# Mutational analysis of a minibinder against a Janibacter LuxR-type protein

An exposed β-strand offers a binder backbone hydrogen bonds, but the surface around it can mix nonpolar side chains, which favor burial, with charged ones, which are costly to remove from water. Such a site on the HTH luxR-type domain-containing protein from Janibacter was the target of a 94-residue minibinder. All structures and binding outcomes described here were computed, and none was measured in an assay.

Target sequence: MSPADGVAPIRVALLDDCEMVARGVAAMLADHPGRVDLVEADHRLVVAQPVDIALWDAFAPGASAKDRPGAVDDSLVRRTVLYTWDVSSRSVRLAQERHLSGVLSKSASAGRLVDALERIDAGDLVVMGPEHEVTEDWAEGDGWPGRAEGLTRRQSDVVRLVVAGLSNQQIAHACYLSMNSVKSYIRAAYRTMGVSSRSQAVLWGVDHGFRHHRP

Starting binder: GGATVKVRRSPDGRFLESQLEYRRGRVVLSLKQRYPATNPSRPRNDPDDPAVKEYKRMLAAIVERLDSLPEEEIPELAQEALEAAFEYFRRRAQ

Predicted complex (target, then binder):
Amino acid sequence: MSPADGVAPIRVALLDDCEMVARGVAAMLADHPGRVDLVEADHRLVVAQPVDIALWDAFAPGASAKDRPGAVDDSLVRRTVLYTWDVSSRSVRLAQERHLSGVLSKSASAGRLVDALERIDAGDLVVMGPEHEVTEDWAEGDGWPGRAEGLTRRQSDVVRLVVAGLSNQQIAHACYLSMNSVKSYIRAAYRTMGVSSRSQAVLWGVDHGFRHHRP
Amino acid sequence: GGATVKVRRSPDGRFLESQLEYRRGRVVLSLKQRYPATNPSRPRNDPDDPAVKEYKRMLAAIVERLDSLPEEEIPELAQEALEAAFEYFRRRAQ
Repeated sequence: MSPADGVAPIRVALLDDCEMVARGVAAMLADHPGRVDLVEADHRLVVAQPVDIALWDAFAPGASAKDRPGAVDDSLVRRTVLYTWDVSSRSVRLAQERHLSGVLSKSASAGRLVDALERIDAGDLVVMGPEHEVTEDWAEGDGWPGRAEGLTRRQSDVVRLVVAGLSNQQIAHACYLSMNSVKSYIRAAYRTMGVSSRSQAVLWGVDHGFRHHRP
Repeated sequence: GGATVKVRRSPDGRFLESQLEYRRGRVVLSLKQRYPATNPSRPRNDPDDPAVKEYKRMLAAIVERLDSLPEEEIPELAQEALEAAFEYFRRRAQ
């Protein structure tokens, strides 16, 4: 349903005392103003105006208030949802015990979060798991670390493994490449990166978005 | 109801990644999972990848089990099944 047809946005409150979380949620929802509206985030654990959905982190650090649902006031809050980093059988069980409308991962993208909020507003019980550091669509797109600096995708893949500490032989096995191919990719990558040693390459990679992952 | 299951190997080859979208009645599950993989060099999106096939079969079995449950039991048991699958793959990757 389009907000342009006179339907008001879903009014959302965030019950989380972490300023970084509040700013992050506000930023994410700001790109969807006709669909959802974050109307309260500074009044921790207490909802002071009517809202359609309250996002509640029952597992936040220092949250003895998790046994005190004052922030989940049924007279002002139509539906309550667990909003947490860890979506598990334990968090789902808590949601069932408290008759909540869902469990949503804090690591989900803005689009997934808004979609879930619309389903919850419609009466669905939604469980939305974590986002694993990749876009929801898992695009095989043109982006890779080092592209702006001139690395090809294959060179970037090899540099990632160099940064992870793999030997050339381990890289050859991991990528199904000959040792000569690995050496060739490394040499070409070093030229593009402007480095002349493996130690320099590792430092360069850390500075240019290569994650520290073990194979 | 309906279910959509997508499984692929991560770009670095180290994980099997899944997306499970499941709906029955009012229950909606949107779950993405990563499991360790034993052969990290396989090309991405290879339909003949034995690890991807095994994982797809496991997820299909999970979906079949969910379809047999009362609606209110689905969310917790889905999470328990996915957590058990994670432990199975983790131990094999060691």

In the starting model, binder Val28 and Ser30 in strand 3, together with Arg26 in the preceding loop, paired with the backbone of target Leu125, Val127 and Gly129. Binder helix 2 lay against target Ser88, Ser89, Arg93 and Gln96. At each step, a script mutated the incumbent, meaning the best design so far. Mutations always refer to the binder.

1. Arg44Tyr was predicted to be advantageous, and the variant became the incumbent. Neither side chain at this loop position held a persistent contact with the target. The binder shifted, bringing its Lys6 against target Trp138 and its Lys32 and Lys56 into salt bridges with target Asp137 and Glu140, respectively. The benefit was therefore probably indirect.

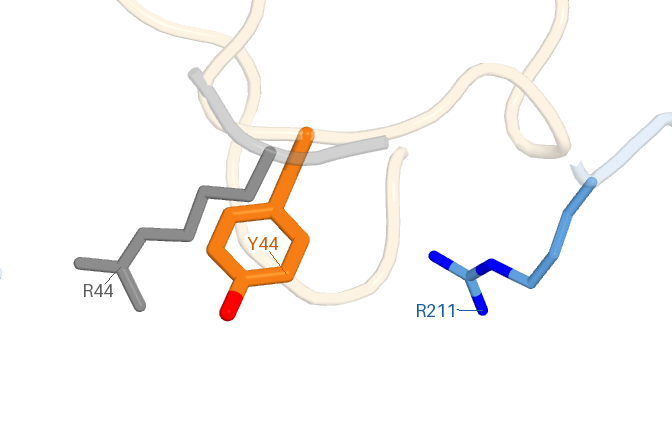
Arg44Tyr is shown with target Arg211, with the old side chain in gray, the new one in orange and the target residue in blue. These views use one predicted model apiece and draw its polar contacts as dashes; the text goes by what most predictions agree on, which may be fewer bonds.

2. Arg8Asp was expected to give a weaker binder and was not kept. The arginine, in strand 1, had rested on target Trp138, whereas aspartate found no stable partner and the binder adopted a different pose. A long cationic side chain suits the face of an indole ring better than a short carboxylate does, which may explain the loss.

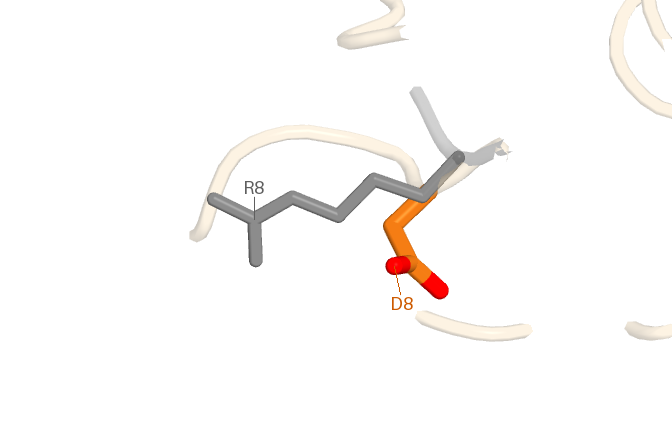
Arg8Asp is shown with the old binder overlaid on the new pose and no target residue near enough to draw.

3. Arg26Tyr/Pro47Asp was predicted to be severely damaging and was discarded. Binder Tyr26 preserved the backbone hydrogen bonding to target Leu125 and also packed against it. In another loop, binder Pro47 had touched target Arg153, a contact that aspartate did not maintain. The pose shifted, and losing the rigid proline may have mattered, although the mutations were not tested separately.

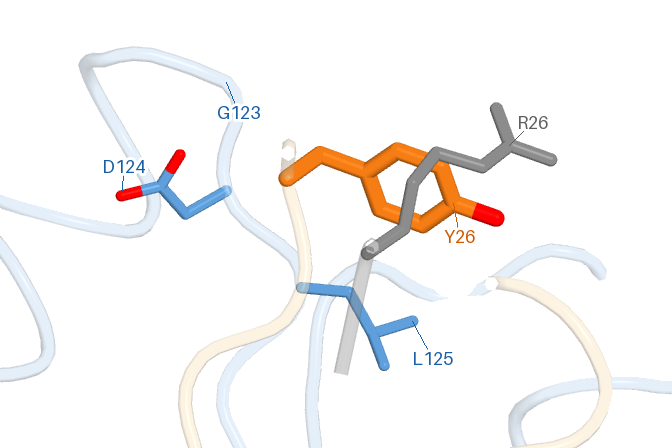
Arg26Tyr is shown with target Gly123, Asp124 and Leu125.

4. With Asp46Glu/Asp48His/Pro75Ile, the design was expected to be a much weaker binder, so the incumbent stood. Of the binder's loop residues, Asp46 had lacked a lasting contact and Asp48 had only grazed target Arg154. Binder Pro75, in helix 2, had sat lightly against target Val92, Gln96, Leu125 and Val127. The variant could not be placed reliably, so crowding by the bulkier isoleucine remained a conjecture.

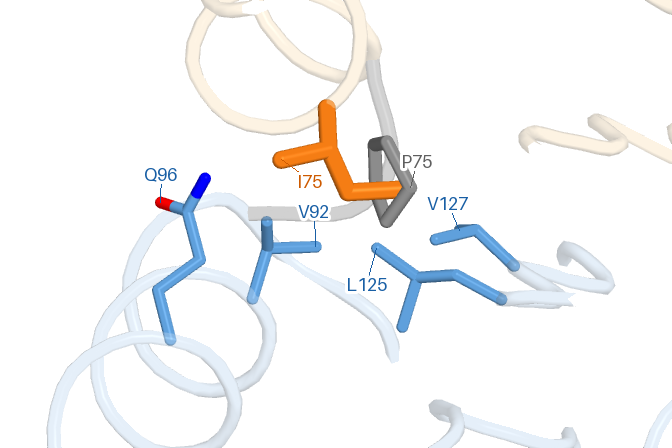
Pro75Ile is shown with target Val92, Gln96, Leu125 and Val127.

5. Leu29Glu/Lys32Phe, both in strand 3, was predicted to be highly damaging and was rejected. Binder Leu29 had packed against target Val127, while binder Lys32 had formed salt bridges with target Glu131 and Asp137 despite lying near target Arg112. No dependable pose emerged. Placing a charge at a nonpolar contact and removing the ion pairs were both plausible causes.

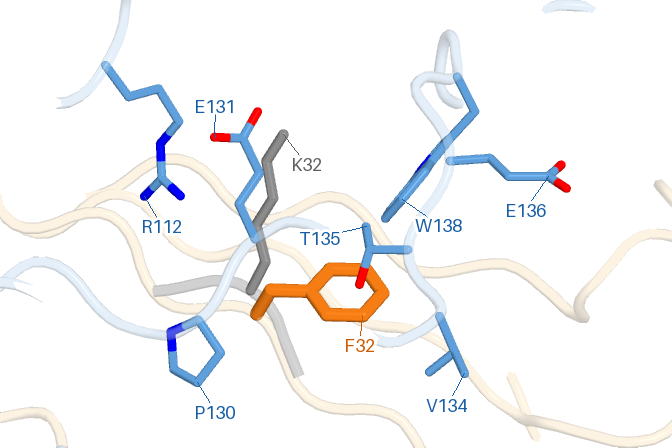
Lys32Phe is overlaid on the earlier pose, among target residues including Arg112, Glu131 and Trp138.

6. Leu29Met/Glu80Arg/Glu83Asp yielded what was expected to be a weaker binder, and it was set aside. Methionine still met target Val127. In helix 2, however, binder Arg80 replaced a salt bridge to target Arg93 with like charges at close range, and the shorter Asp83 retained hydrogen bonding only to the backbone of target Ser89. Binder Lys32 also lost target Asp137. These changes probably outweighed a new hydrogen bond from the backbone of binder Arg42 to target Arg160.

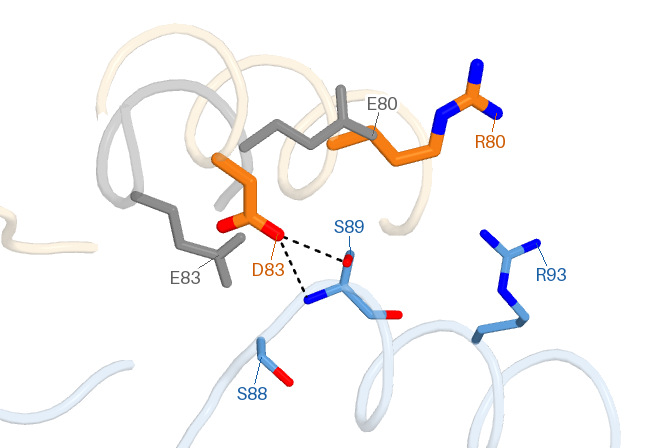
Glu83Asp and Glu80Arg are shown with target Ser88, Ser89 and Arg93.

7. Glu17Met was predicted to be tolerated but brought no clear gain, leaving the incumbent in place. The glutamate, in strand 2, had brushed target Val134, Thr135 and Trp138, and methionine made no lasting contact. As the pose moved, binder Gln79 gained a hydrogen bond to the backbone of target Val87, while the contacts acquired in step 1 disappeared. Those contacts thus seemed dispensable or replaceable.

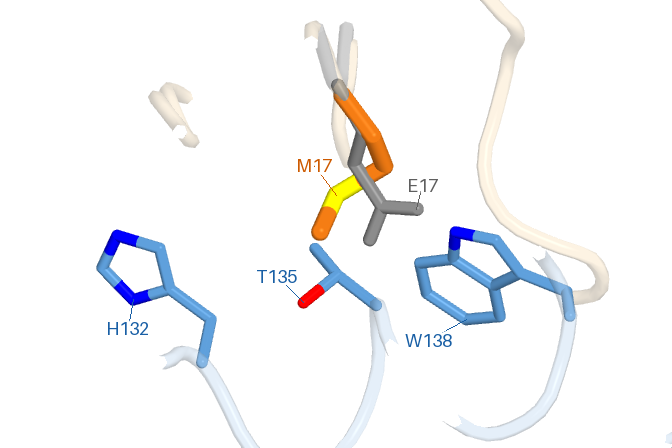
Glu17Met is shown with target His132, Thr135 and Trp138.

8. Leu31Ile/Lys32Arg/Pro43Asp was expected to produce a far weaker binder and was dropped. Binder Leu31 had contacted target Val127, binder Lys32 had paired with target Glu131 and Asp137, and the binder's loop residue Pro43 had leaned on target Arg160. Both strand mutations conserved chemical character while altering shape. Without a trustworthy pose, the contacts could not explain the result.

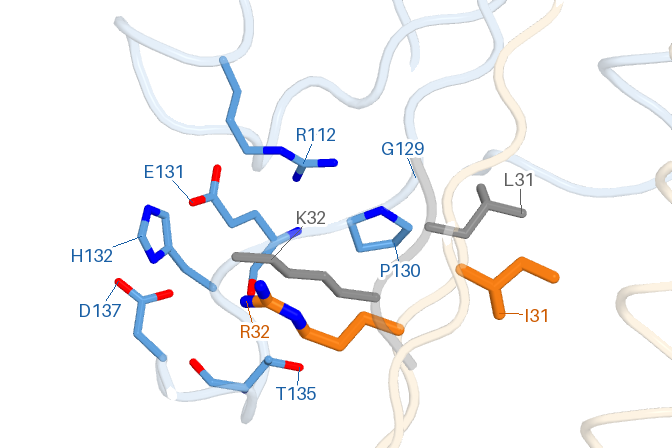
Lys32Arg and Leu31Ile are overlaid on the earlier pose, among target residues including Arg112, Glu131, His132 and Asp137.

9. Glu76Leu/Leu77Thr, in helix 2, was expected to make a stronger binder and was carried forward. Binder Glu76 had formed a salt bridge with target Arg93. Leucine gave up that bridge but packed across target Ser89, Val92 and Arg93, while binder position 77 had no stable contact before or after. The pose shifted, breaking the links from binder Lys32, Lys56 and Glu72 to target Asp137, Glu140 and Gln96, respectively. Broader nonpolar packing plausibly more than compensated, although the leucine was not tested alone.

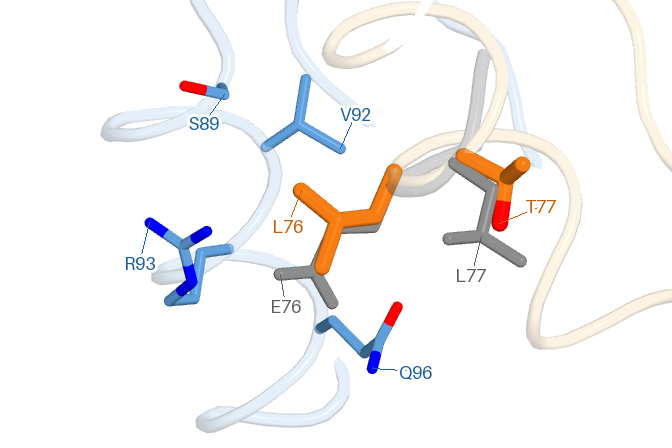
Glu76Leu and Leu77Thr are shown with target Ser89, Val92, Arg93 and Gln96.

10. Gln19Phe/Leu29Phe was predicted to be damaging and was not adopted. Each phenylalanine kept its predecessor's partner, with binder position 19 in strand 2 on target Trp138 and position 29 on target Val127. The larger rings added no new partners and the pose shifted, but the contacts gave no clear cause for the decline.

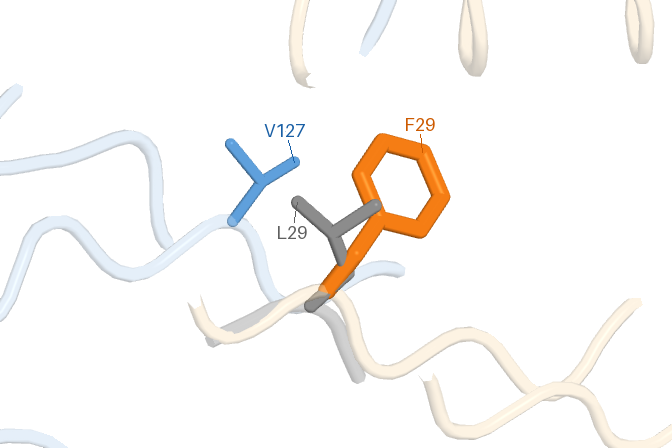
Leu29Phe is shown with target Val127.

11. The Gly1Ile/Gly2Trp/Arg8Tyr variant was expected to be a much weaker binder and was discarded. The binder's first two positions had no regular target contact in either form. In the shifted pose, binder Tyr8 failed to hold target Trp138, as aspartate had in step 2. This again suggested a preference for arginine, although replacing the flexible glycines could also have contributed.

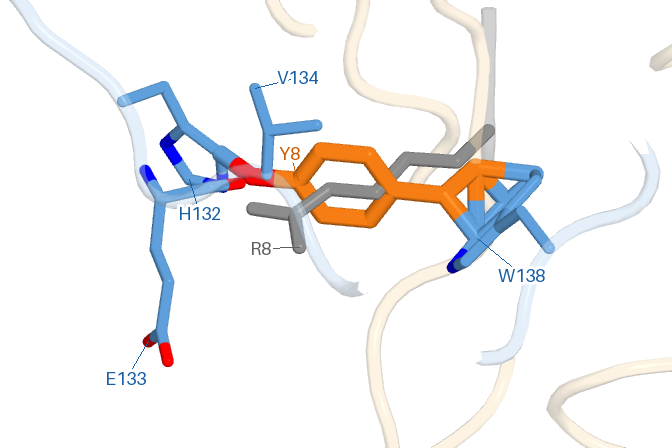
Arg8Tyr is shown with target His132, Glu133, Val134 and Trp138.

12. Arg26Pro/Arg34Thr was predicted to be neutral, and the incumbent was retained. Binder Pro26 lost the arginine's hydrogen bond to the backbone of target Gly123 but kept the backbone pairing with target Leu125, which proline can make through its carbonyl. Binder Thr34, in strand 3, just reached target His132 in the adjusted pose, whereas arginine had held no steady contact there. Neither arginine side chain appeared essential.

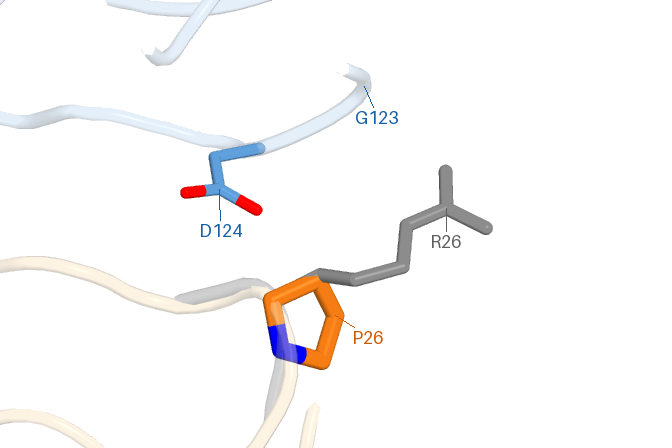
Arg26Pro is shown with target Gly123 and Asp124.

13. For Leu29Val/Lys32Met, the predicted effect was severely damaging, and the pair was rejected. The shorter valine scarcely reached target Val127. Binder Met32 removed a positive charge near target Arg112 and packed against target His132. With the pose displaced, binder Val27 gained contact with target Leu125, but binder Val28 lost target Val126. Looser packing along the strand may have been responsible, though loss of the lysine could not be excluded.

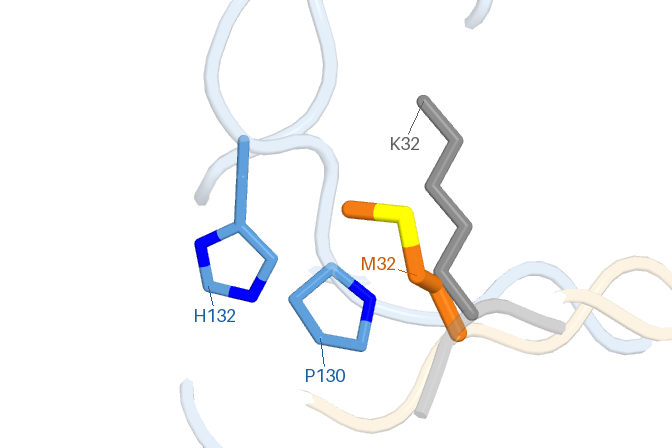
Lys32Met is shown with target Pro130 and His132.

14. Pro11Asn/Glu17Met/Tyr44Lys left predicted binding about the same and was not kept. The pose shifted, the binder's loop residue Asn11 made a new, glancing contact with target Glu136, and binder position 17 exchanged target Trp138 for Val134. Binder position 44 still had no stable partner, and its tyrosine appeared replaceable in this combination.

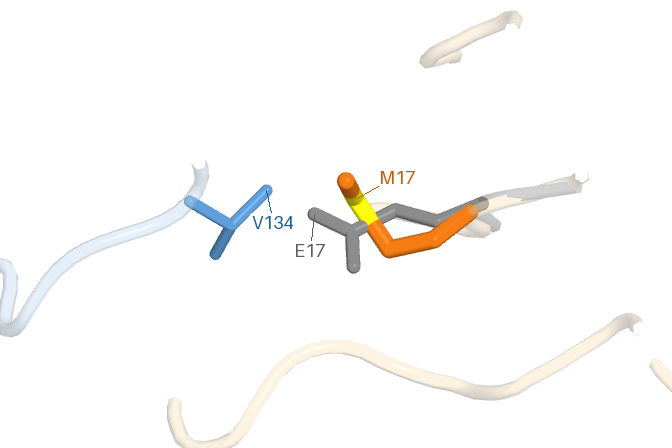
Glu17Met is shown with target Val134.

15. Lys6Arg/Arg23Gln was predicted to be tolerated, without displacing the incumbent. Either basic residue at binder position 6, in strand 1, only skimmed target Trp138. In strand 2, glutamine replaced a like-charge approach to target Arg119 with a hydrogen bond. That looked chemically favorable, yet the pair produced no clear computed gain.

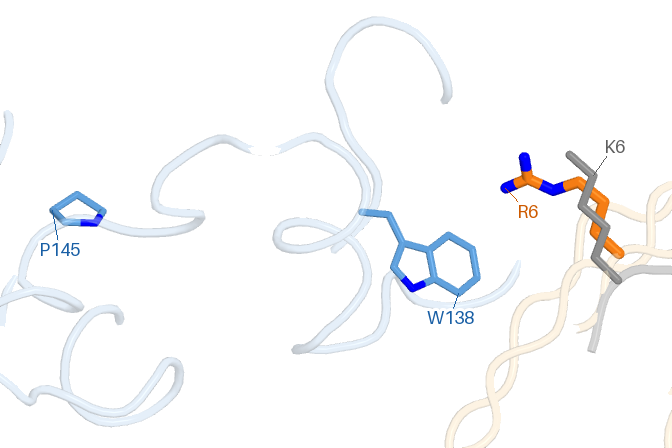
Lys6Arg is shown with target Trp138 and Pro145.

16. Glu72Thr was expected to give neither a stronger nor a weaker binder, so the incumbent remained. Although the pose moved, both residues at this helix 2 position made only marginal contact with target Gln96, consistent with a peripheral role.

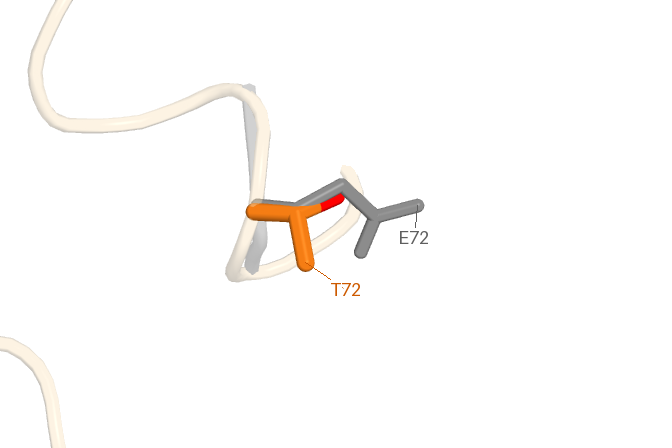
Glu72Thr is shown with no target residue close enough to draw.

17. Gln19Val/Ser30His/Gln79Met was predicted to be advantageous and became the incumbent. The pose shifted, and binder position 19 lost its contact with target Trp138. Binder His30 preserved the backbone pairing with target Val127 and Gly129, trading the serine's hydrogen bond to target Arg112 for packing against target Met128. Binder Met79 gave up a hydrogen bond to the backbone of target Val87 but still covered target Ser88, Ser89 and Val92. Packing may have been worth more than the lost polar contacts, though no single mutation could be credited.

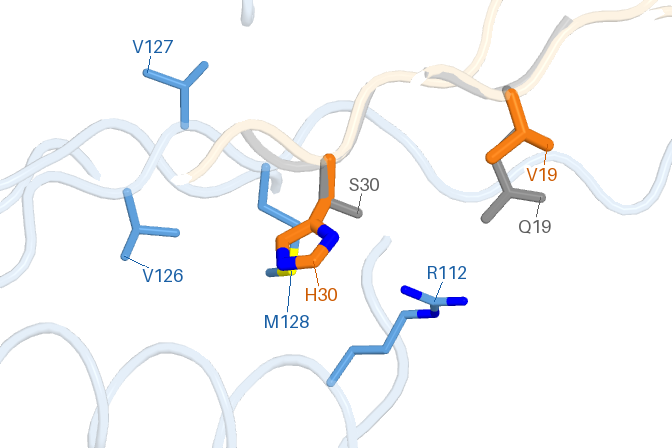
Ser30His and Gln19Val are shown with target Arg112, Val126, Val127 and Met128.

18. Phe15Tyr/His30Glu was predicted to be tolerated with no net benefit and was not carried forward. Binder position 15, in strand 2, remained without a stable contact. In a shifted pose, binder Glu30 kept the backbone pairing and the contact with target Met128, and added a salt bridge and a hydrogen bond from its own backbone to target Arg112. The cost of desolvating the carboxylate may have offset these additions.

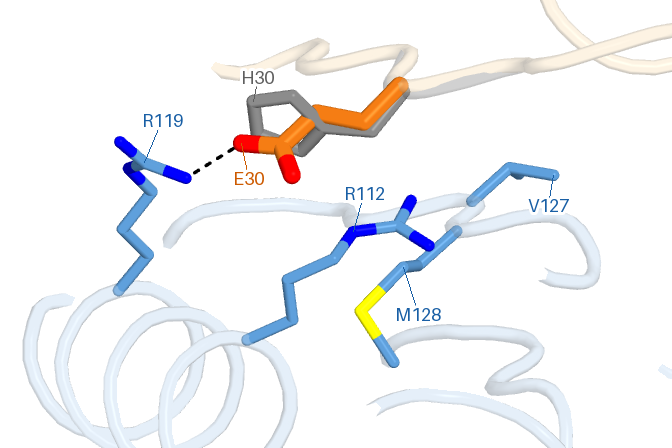
His30Glu is shown with target Arg112, Arg119, Val127 and Met128.

The best design arose in step 17 and carried Gln19Val/Ser30His/Arg44Tyr/Glu76Leu/Leu77Thr/Gln79Met. Its interface was modelled with confidence, and it was expected to be a much stronger binder than the starting design.

Final binder: GGATVKVRRSPDGRFLESVLEYRRGRVVLHLKQRYPATNPSRPYNDPDDPAVKEYKRMLAAIVERLDSLPEEEIPLTAMEALEAAFEYFRRRAQ

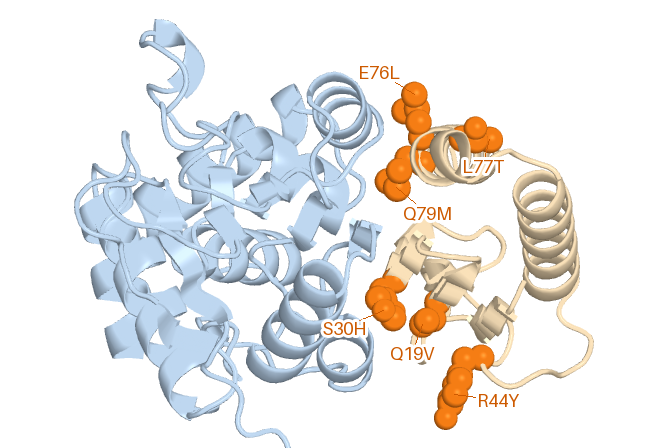
The final complex is shown with the target in pale blue, the binder in pale orange and the side chains that differ from the start as orange spheres.

Overall, the predictions favored a binder whose positions 26, 28 and 30 paired with the backbone of target Leu125, Val127 and Gly129. Along this strand, they favored binder Val28 against target Arg119, Asp124 and Val126, binder Leu29 against target Val127, and histidine or glutamate at position 30 to reach target Met128. Binder Lys32 supplied a salt bridge to target Glu131. On binder helix 2, the preferred combination placed Pro75 on target Leu125 and nonpolar Leu76 and Met79 over target Ser89 and Val92, with glutamates at positions 80 and 83 for target Arg93 and Ser89, respectively. Tyrosine at binder position 44 helped when introduced, apparently indirectly.

The predictions disfavored every variant that replaced binder Arg8, Leu29 or Lys32, or the prolines at positions 43, 47 and 75, as well as the one that set a positive charge beside target Arg93. Among these, only Arg8Asp was tested alone, so the other cautions rested on combined mutations. Variants that added a hydrogen bond to target Arg119 or a salt bridge to target Arg112 showed no clear improvement in predicted binding.